# Mutating a minibinder against a phosphoribosyltransferase domain

The target was a phosphoribosyltransferase domain-containing protein from Actinomycetaceae, possibly a single domain of the full protein. Its site comprised a strand near the N-terminus and the surrounding helices and loops.

Target sequence: MPMRLISLGEYEGALRRIILTAKHDRANNLQGWLLQAGGSLAKGWLTRRTVVDVPLAGSPLLIVPVPSQWTRWWRGLMVTPHIARGFASHLEAEGIDVMVAPVLTKAWGSTQAGKSGAQRRARSNTVSALVDLRGAQCILVDDVVTTGATMLACRRAVEYAGGHCFVGVSLADVHNCRPLK

Starting minibinder, 68 residues: EEEFVSIRPRRTPKMRKYDAIALILFEIYAKLADSDDGDDSIIDLVTSLISRVFSLYLKSAEGNFEEV

Backbone model:
Amino acid sequence: MPMRLISLGEYEGALRRIILTAKHDRANNLQGWLLQAGGSLAKGWLTRRTVVDVPLAGSPLLIVPVPSQWTRWWRGLMVTPHIARGFASHLEAEGIDVMVAPVLTKAWGSTQAGKSGAQRRARSNTVSALVDLRGAQCILVDDVVTTGATMLACRRAVEYAGGHCFVGVSLADVHNCRPLK
Amino acid sequence: EEEFVSIRPRRTPKMRKYDAIALILFEIYAKLADSDDGDDSIIDLVTSLISRVFSLYLKSAEGNFEEV
């Protein structure tokens, strides 16, 4: 099943500018806009969802932020969590049982225990789930999607942990979001 | 290979208008943010205008989401 990527538009023009501005500390006034943008993405998903996206009765719907190196390096970059909160808040207002669940992390160094140089090289761009996700329906949230490689890694991590992931959302994407050869 | 289906709002003349207005406001914001004279109340006003223009952008995109 292909993953459906929902965005507000291409990463260009004013959309690019507002995303970059929101990532800086002195753009704190744009946090409300990030909540609104998340809500608009939720409206987009609700109008375009298919039967595979709809959680079965009793199954949780999780809004899962894509993990970011920027959070660790650039303290104060709060873009993705606010998008996720806005998305979830809109769904809650529509009566949908949902939660924001930051259950994914970038994995480092698990291959360092192998004492092999080849294992050390295998660690790039690996994503892992922190908890068992059996039965969960997951919607991934990121700020910008370029190649989509991170989204696919997150989908694989969700699936490996027993969850389902057919949808990703972002503020912007690049026009040719296709895996490279 | 075909791992994604992209869904975006169709760009309309109204969305292009709001995009252009937002870019003008961003030029003003950039000058105020770099200036020693920057008054926080003026910077907040310009940021509020940018936010309001993007709210109009978001509203004009509602219902326009389609596969690309």
């Amino acid at each position: 099943m292909p993953m459906r990527l929902i965005s507000l538009g291409e990463y260009e023009g004013a959309l690019r500018r507002i995303i970059l501005t929101a990532k800086h500390d002195r753009a704190n006034n744009l946090q409300g806009w990030l909540l609104q943008a998340g809500g608009s993405l939720a409206k987009g998903w609700l109008t375009r969802r298919t039967v595979v996206d709809v959680p079965l009765a009793g199954s949780p719907l999780l809004i899962v932020p894509v993990p970011s190196q920027w959070t660790r390096w650039w303290r104060g970059l709060m873009v993705t969590p606010h998008i996720a909160r806005g998305f979830a808040s809109h769904l809650e207002a529509e009566g949908i049982d949902v939660m924001v669940a930051p259950v994914l992390t970038k994995a480092w160094g698990s291959t360092q225990a192998g004492k092999s140089g080849a294992q050390r090289r295998a660690r790039s761009n690996t994503v892992s789930a922190l908890v068992d996700l059996r039965g969960a329906q997951c919607i991934l949230v990121d700020d910008v999607v370029t190649t989509g490689a991170t989204m696919l890694a997150c989908r694989r991590a969700v699936e490996y942990a027993g969850g389902h992931c057919f949808v990703g959302v972002s503020l912007a994407d690049v026009h040719n979001c296709r895996p490279l050869k | 290979e075909e791992e994604f289906v992209s869904i975006r709002p169709r760009r309309t003349p109204k969305m292009r208008k709001y995009d252009a207005i937002a870019l003008i406001l961003f030029e003003i914001y950039a000058k105020l943010a770099d200036s020693d004279d920057g008054d926080d109340s003026i910077i907040d006003l310009v940021t509020s205008l940018i936010s309001r223009v993007f709210s109009l952008y978001l509203k004009s995109a509602e219902g326009n989401f389609e596969e690309v």

All structures and binding outcomes here were computed, not measured. Each step mutated the best binder so far, called the reference.

## Step 1: R to H at position 8, G to S at position 63

In the binder's first strand, R8 formed salt bridges with target E10 and D173, while loop residue G63 had no lasting contact. Predicted binding under these mutations was improved, and the variant became the reference.

H8 hydrogen-bonded to target S7 and D173, and binder E62 gained a hydrogen bond to target S40. S63 stayed off the interface, so the compact, polar histidine was the likelier contributor, though it was not tested alone.

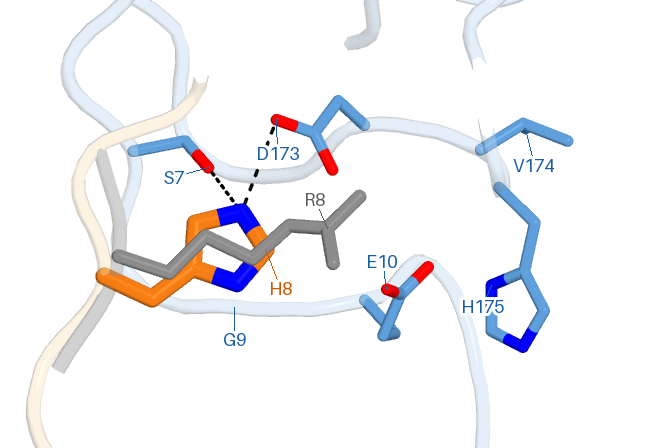
R to H at position 8, with the old side chain gray, the new one orange and target residues, including S7, E10 and D173, blue. Here and below, any dashes link polar atoms that lie close in one sampled model; some don't hold up in repeat predictions, and the text doesn't count them.

## Step 2: I to P at position 7, L to V at position 32

Binder I7 paired its backbone with target L5 and S7 and leaned on I6 and R48. L32, in the binder's first helix, lay outside the interface. Predicted binding went down against the reference, which was kept.

The pose shifted, and P7 touched only target L5. Proline lacks an amide hydrogen and restricts the backbone, which probably broke the strand pairing.

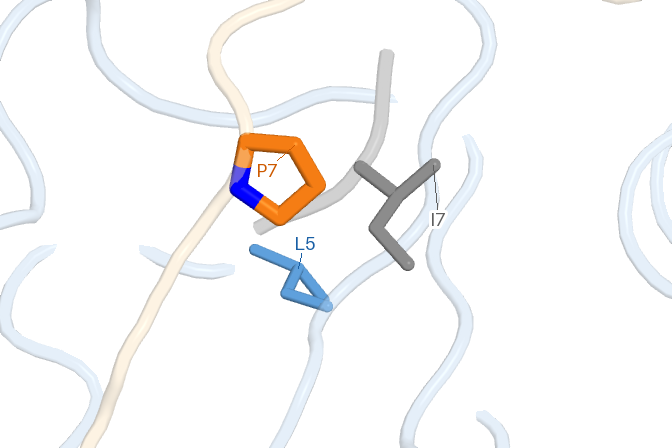
I to P at position 7 beside target L5, with the old binder laid onto the new pose.

## Step 3: F to D at position 26, E to Q at position 62

F26, in the binder's first helix, rested against target R17, I18 and T21. E62, in its second helix, hydrogen-bonded to target S40 and formed a salt bridge with K43. The variant was expected to bind less tightly than the reference and was dropped.

D26 made polar bonds to target R17 and T21 but left I18, while Q62 traded its salt bridge for a hydrogen bond. Lost hydrophobic cover, lost charge pairing or both may have been responsible.

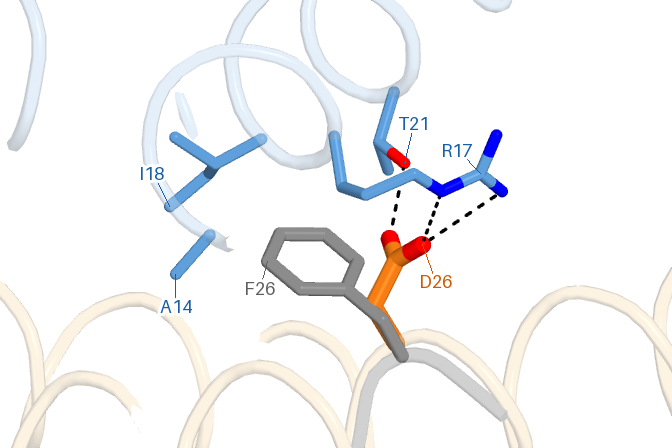
F to D at position 26, with target R17, I18 and T21.

## Step 4: F to L at position 65, E to K at position 66

In the binder's second strand, F65 lay against target I6, G44 and R48, and E66 grazed R48. Modelled binding was severely impaired, so the reference stood.

L65 still reached target I6 and G44, and K66 met target T47, but binder H8 lost its hydrogen bonds. Leucine may have filled the space less well, and lysine may have been repelled by target R48.

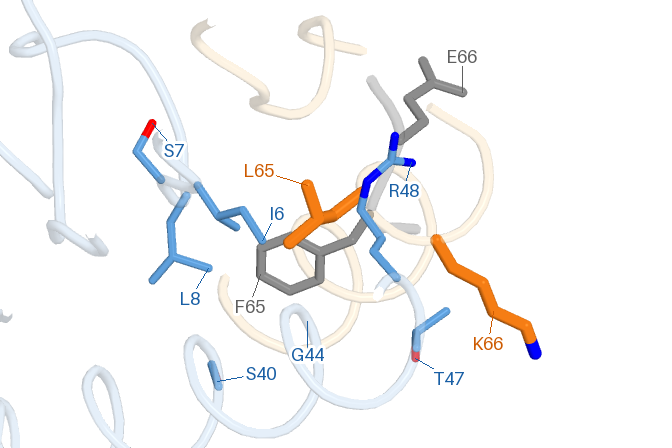
F to L at position 65 and E to K at position 66, with target I6, G44, T47 and R48.

## Step 5: S to H at position 6, F to G at position 54

Binder strand residue S6 hydrogen-bonded to target D173, and F54, in the second helix, contacted target A14, L15, I18 and W33. Predicted binding went up, and both mutations entered the reference.

H6 kept the hydrogen bond and laid its ring against target D173 and H175. G54 made only a backbone hydrogen bond to target W33, while binder V5 and I7 gained contact with target R4. A closer fit along the strand may have outweighed the lost phenyl ring, or removing that ring may itself have helped.

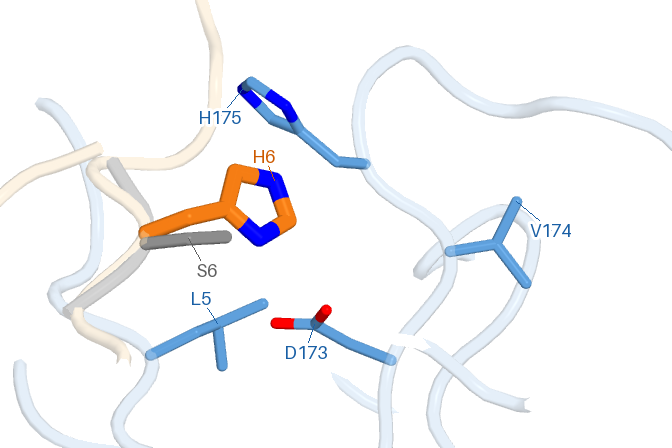
S to H at position 6, with target L5, D173 and H175.

## Step 6: F to V at position 4, H to F at position 8

Binder F4 nestled among target M3, L5, G148, M151 and L152, and H8 hydrogen-bonded to target S7 and D173. The variant was predicted to bind less tightly than the reference and was discarded.

V4 reached only target L5 and L152. F8 kept histidine's neighbours without its hydrogen bonds. An underfilled hydrophobic patch and unsatisfied polar groups were both plausible costs.

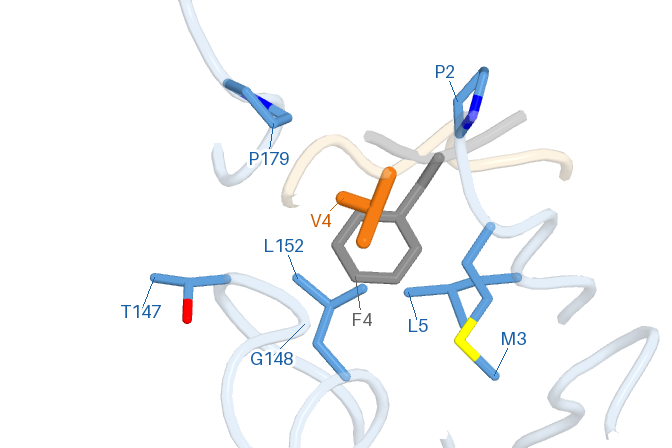
F to V at position 4, with target M3, L5, G148 and L152.

## Step 7: D to G at position 44, E to L at position 62

In the binder's second helix, D44 made a backbone hydrogen bond to target N29, and E62 engaged target S40 and K43. Computed binding was impaired, and neither mutation was kept.

G44 hardly reached target N29, and L62 lay against S40 and K43 without polar bonds. Binder H8 also lost its hydrogen bonds. Any of these losses could have mattered.

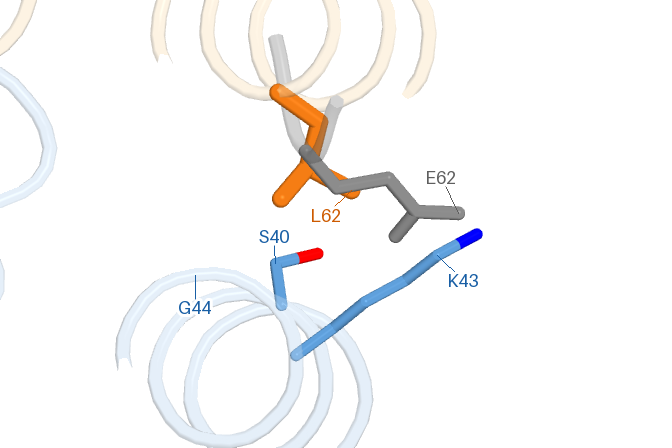
E to L at position 62, with target S40, K43 and G44.

## Step 8: E to Y at position 2, V to Y at position 5

Binder E2 brushed target P2, while V5 touched target P2 and R4 and paired its backbone with M3 and L5. Predicted binding went down, leaving the reference unchanged.

Y2 remained peripheral, and Y5 kept the pairing but left target P2. Binder L23 and F26 also lost contacts, so the added bulk may have disturbed the binder's seating.

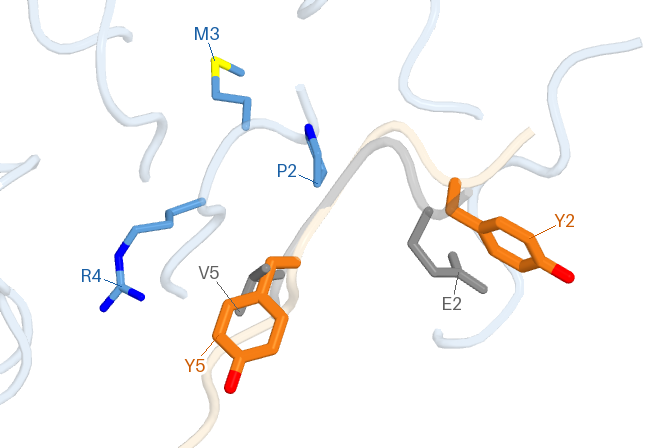
V to Y at position 5 and E to Y at position 2, with target P2, M3 and R4.

## Step 9: E to N at position 3, Y to K at position 29

Binder E3 paired its backbone with target M3 and touched L152, while Y29, in the first helix, rested on target T21. The variant was expected to bind about as well as the reference, which stayed in place.

N3 reproduced glutamate's contacts, probably because backbone pairing needs no particular side-chain charge. K29 only skimmed target T21 and D25, suggesting the tyrosine was dispensable.

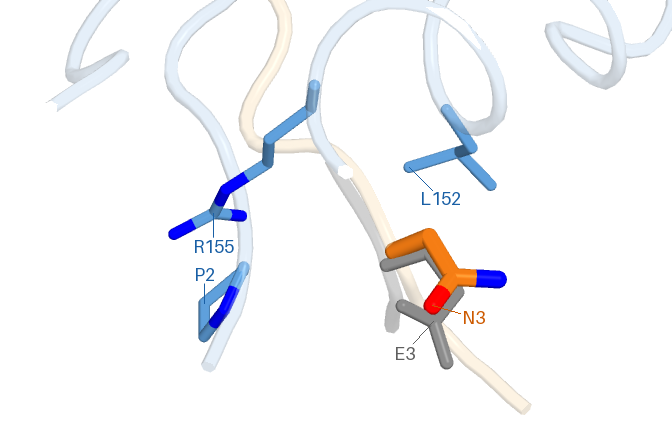
E to N at position 3, with target P2, L152 and R155.

## Step 10: V to I at position 5, Y to W at position 57

Binder V5 sat against target P2 and R4, and Y57, in the second helix, just reached target L8. Predicted binding was preserved, and the reference was retained.

I5 matched valine's contacts, as might be expected of another beta-branched residue. W57 met target L8 more fully, without evident benefit.

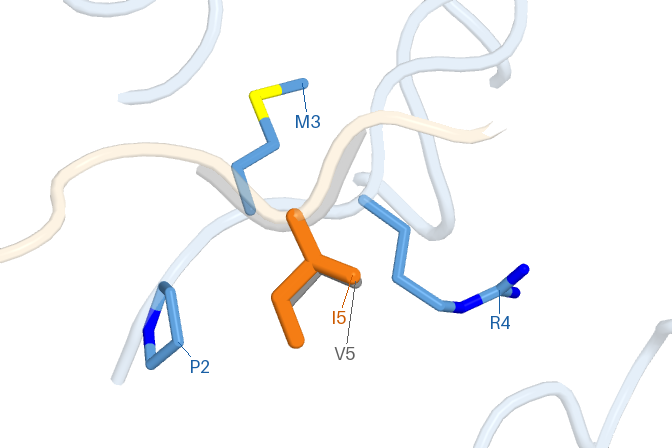
V to I at position 5, with target P2, M3 and R4.

## Step 11: E to N at position 3, P to L at position 9

Binder E3 contacted target M3 and L152, and strand residue P9 lay against target L8. Modelled binding went down, and the pair was set aside.

Both new residues kept those contacts, but binder L58 and E62 lost interactions with target S40. Since N3 had been tolerated in step 9, losing proline's rigidity was the likelier cause.

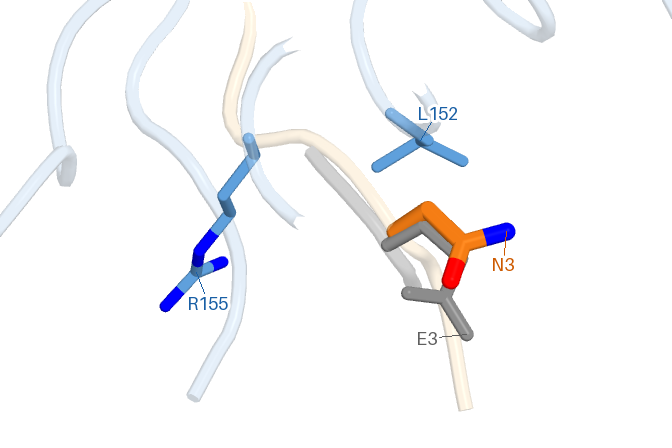
E to N at position 3, with target L152 and R155.

## Step 12: L to M at position 58, V to S at position 68

L58, in the binder's second helix, fitted among target L8, W33, Q36, A37 and S40, and terminal V68 touched target H175. The variant was predicted to bind far less tightly than the reference and was rejected.

M58 lost target Q36 and S40, and S68 had no stable partner. Flexible methionine may have fitted poorly, although the lost valine contact could also have contributed.

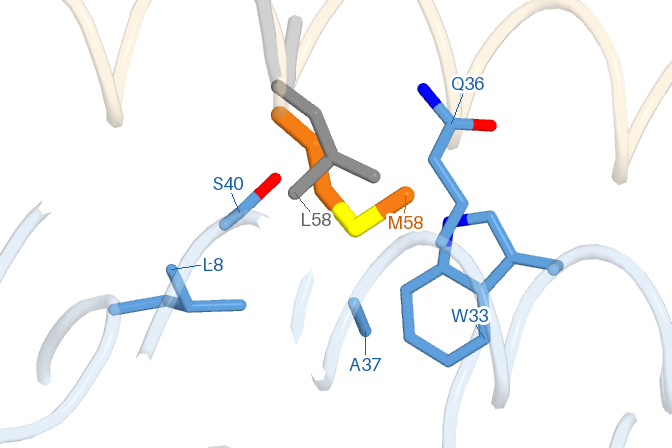
L to M at position 58, with target L8, W33, Q36, A37 and S40.

## Step 13: E to M at position 27, E to A at position 62

Binder E27 and E62 formed salt bridges with target R17 and K43, respectively. Predicted binding was impaired, so the reference remained.

M27 made no persistent contact, and A62 touched target S40 and K43 without polar bonds. Removing the acidic partners of these basic residues probably explained the decline.

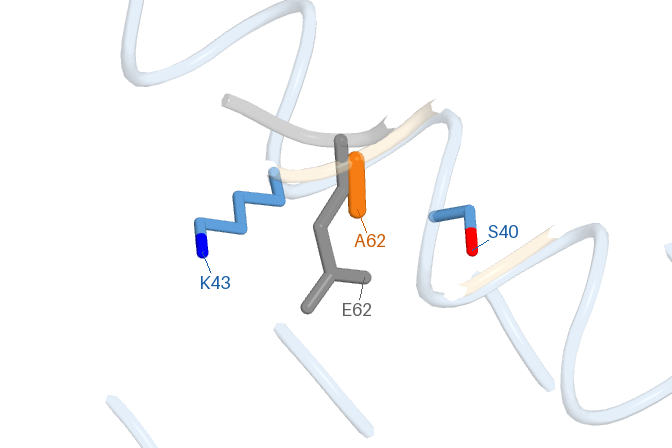
E to A at position 62, with target S40 and K43.

## Step 14: A to E at position 33, S to D at position 48

In the binder's helices, A33 made a backbone hydrogen bond to target R26, and S48 lightly touched target N29. Computed binding was roughly flat, and the reference was kept.

E33 lost steady contact, D48 stayed marginal, and binder T47 exchanged its hydrogen bond to target N29 for contact with N29 and L30. This edge of the site appeared tolerant.

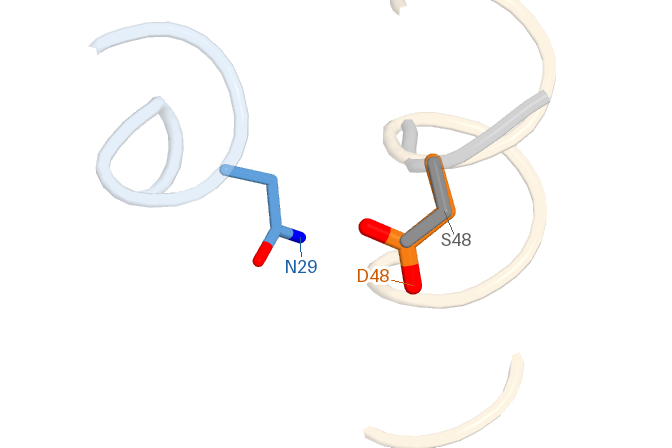
S to D at position 48, with target N29.

## Step 15: Y to D at position 29, K to E at position 59

Binder Y29 leaned on target T21, while K59, in the second helix, had no regular partner. The variant was expected to bind less tightly than the reference and was not adopted.

D29 left the interface, E59 grazed target Q36, and binder L58 lost target S40. Lysine had been tolerated at position 29, so the added negative charge or aspartate's low helix propensity seemed likelier causes than the missing ring.

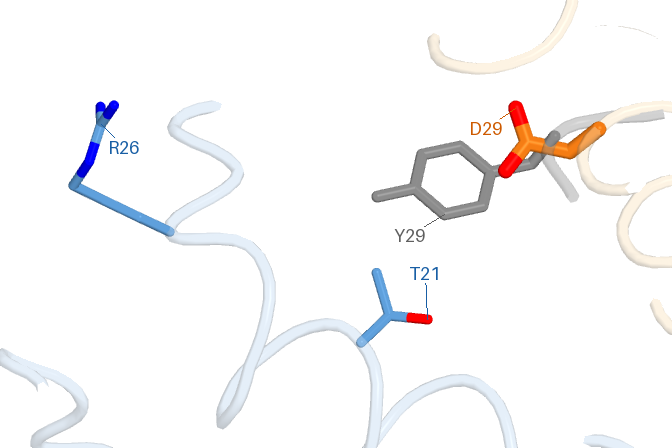
Y to D at position 29, with target T21 and R26.

## Step 16: F to Y at position 26, L to F at position 58

Binder F26 covered target R17, I18 and T21, and L58 occupied the patch around target L8 and W33. Predicted binding was severely impaired, and the reference stood.

Y26 touched only target R17. F58 kept leucine's neighbours, but binder G54 and E62 lost their hydrogen bonds to target W33 and S40. The larger ring may have displaced the helix, and the tyrosine hydroxyl may have suited its site poorly.

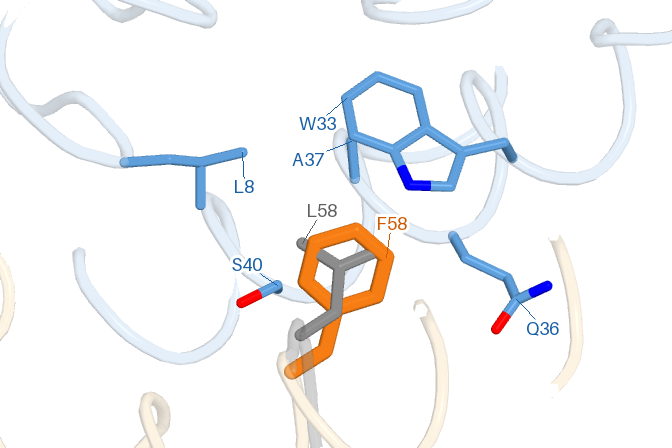
L to F at position 58, with target L8, W33, Q36, A37 and S40.

## The final design and what the target wants

The best design came from step 5 and carried H6, H8, G54 and S63. It was predicted to bind far better than the start, with a confidently modelled interface.

Final sequence: EEEFVHIHPRRTPKMRKYDAIALILFEIYAKLADSDDGDDSIIDLVTSLISRVGSLYLKSAESNFEEV

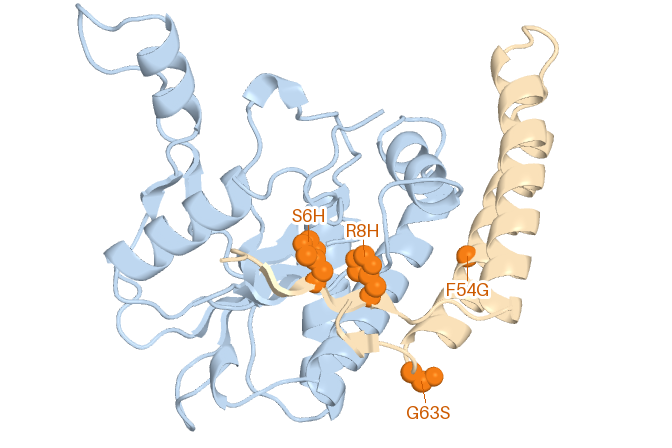
The final complex, with the target pale blue, the binder pale orange and side chains that differ from the start as orange spheres.

The predictions favored a binder whose positions 3, 5 and 7 paired with the backbone of target M3, L5 and S7. Along that stretch they favored a large hydrophobic residue at 4, valine or isoleucine at 5, isoleucine at 7, proline at 9, and histidines at 6 and 8 hydrogen-bonding to target D173.

Elsewhere they favored phenylalanine at 26 against target I18, leucine at 58 between target L8 and W33, and phenylalanine at 65 against target I6. Glutamates at 27 and 62 complemented target R17 and K43, while positions 29 and 54 did not need aromatic rings.

Because mutations came in pairs, these individual preferences remained inferences. On that basis, the changes to avoid were proline at 7, a smaller residue at 4, tyrosine at 5, polar groups at 26 and loss of the charge at 62. The largest predicted losses came in variants that replaced L58 or changed positions 65 and 66 together.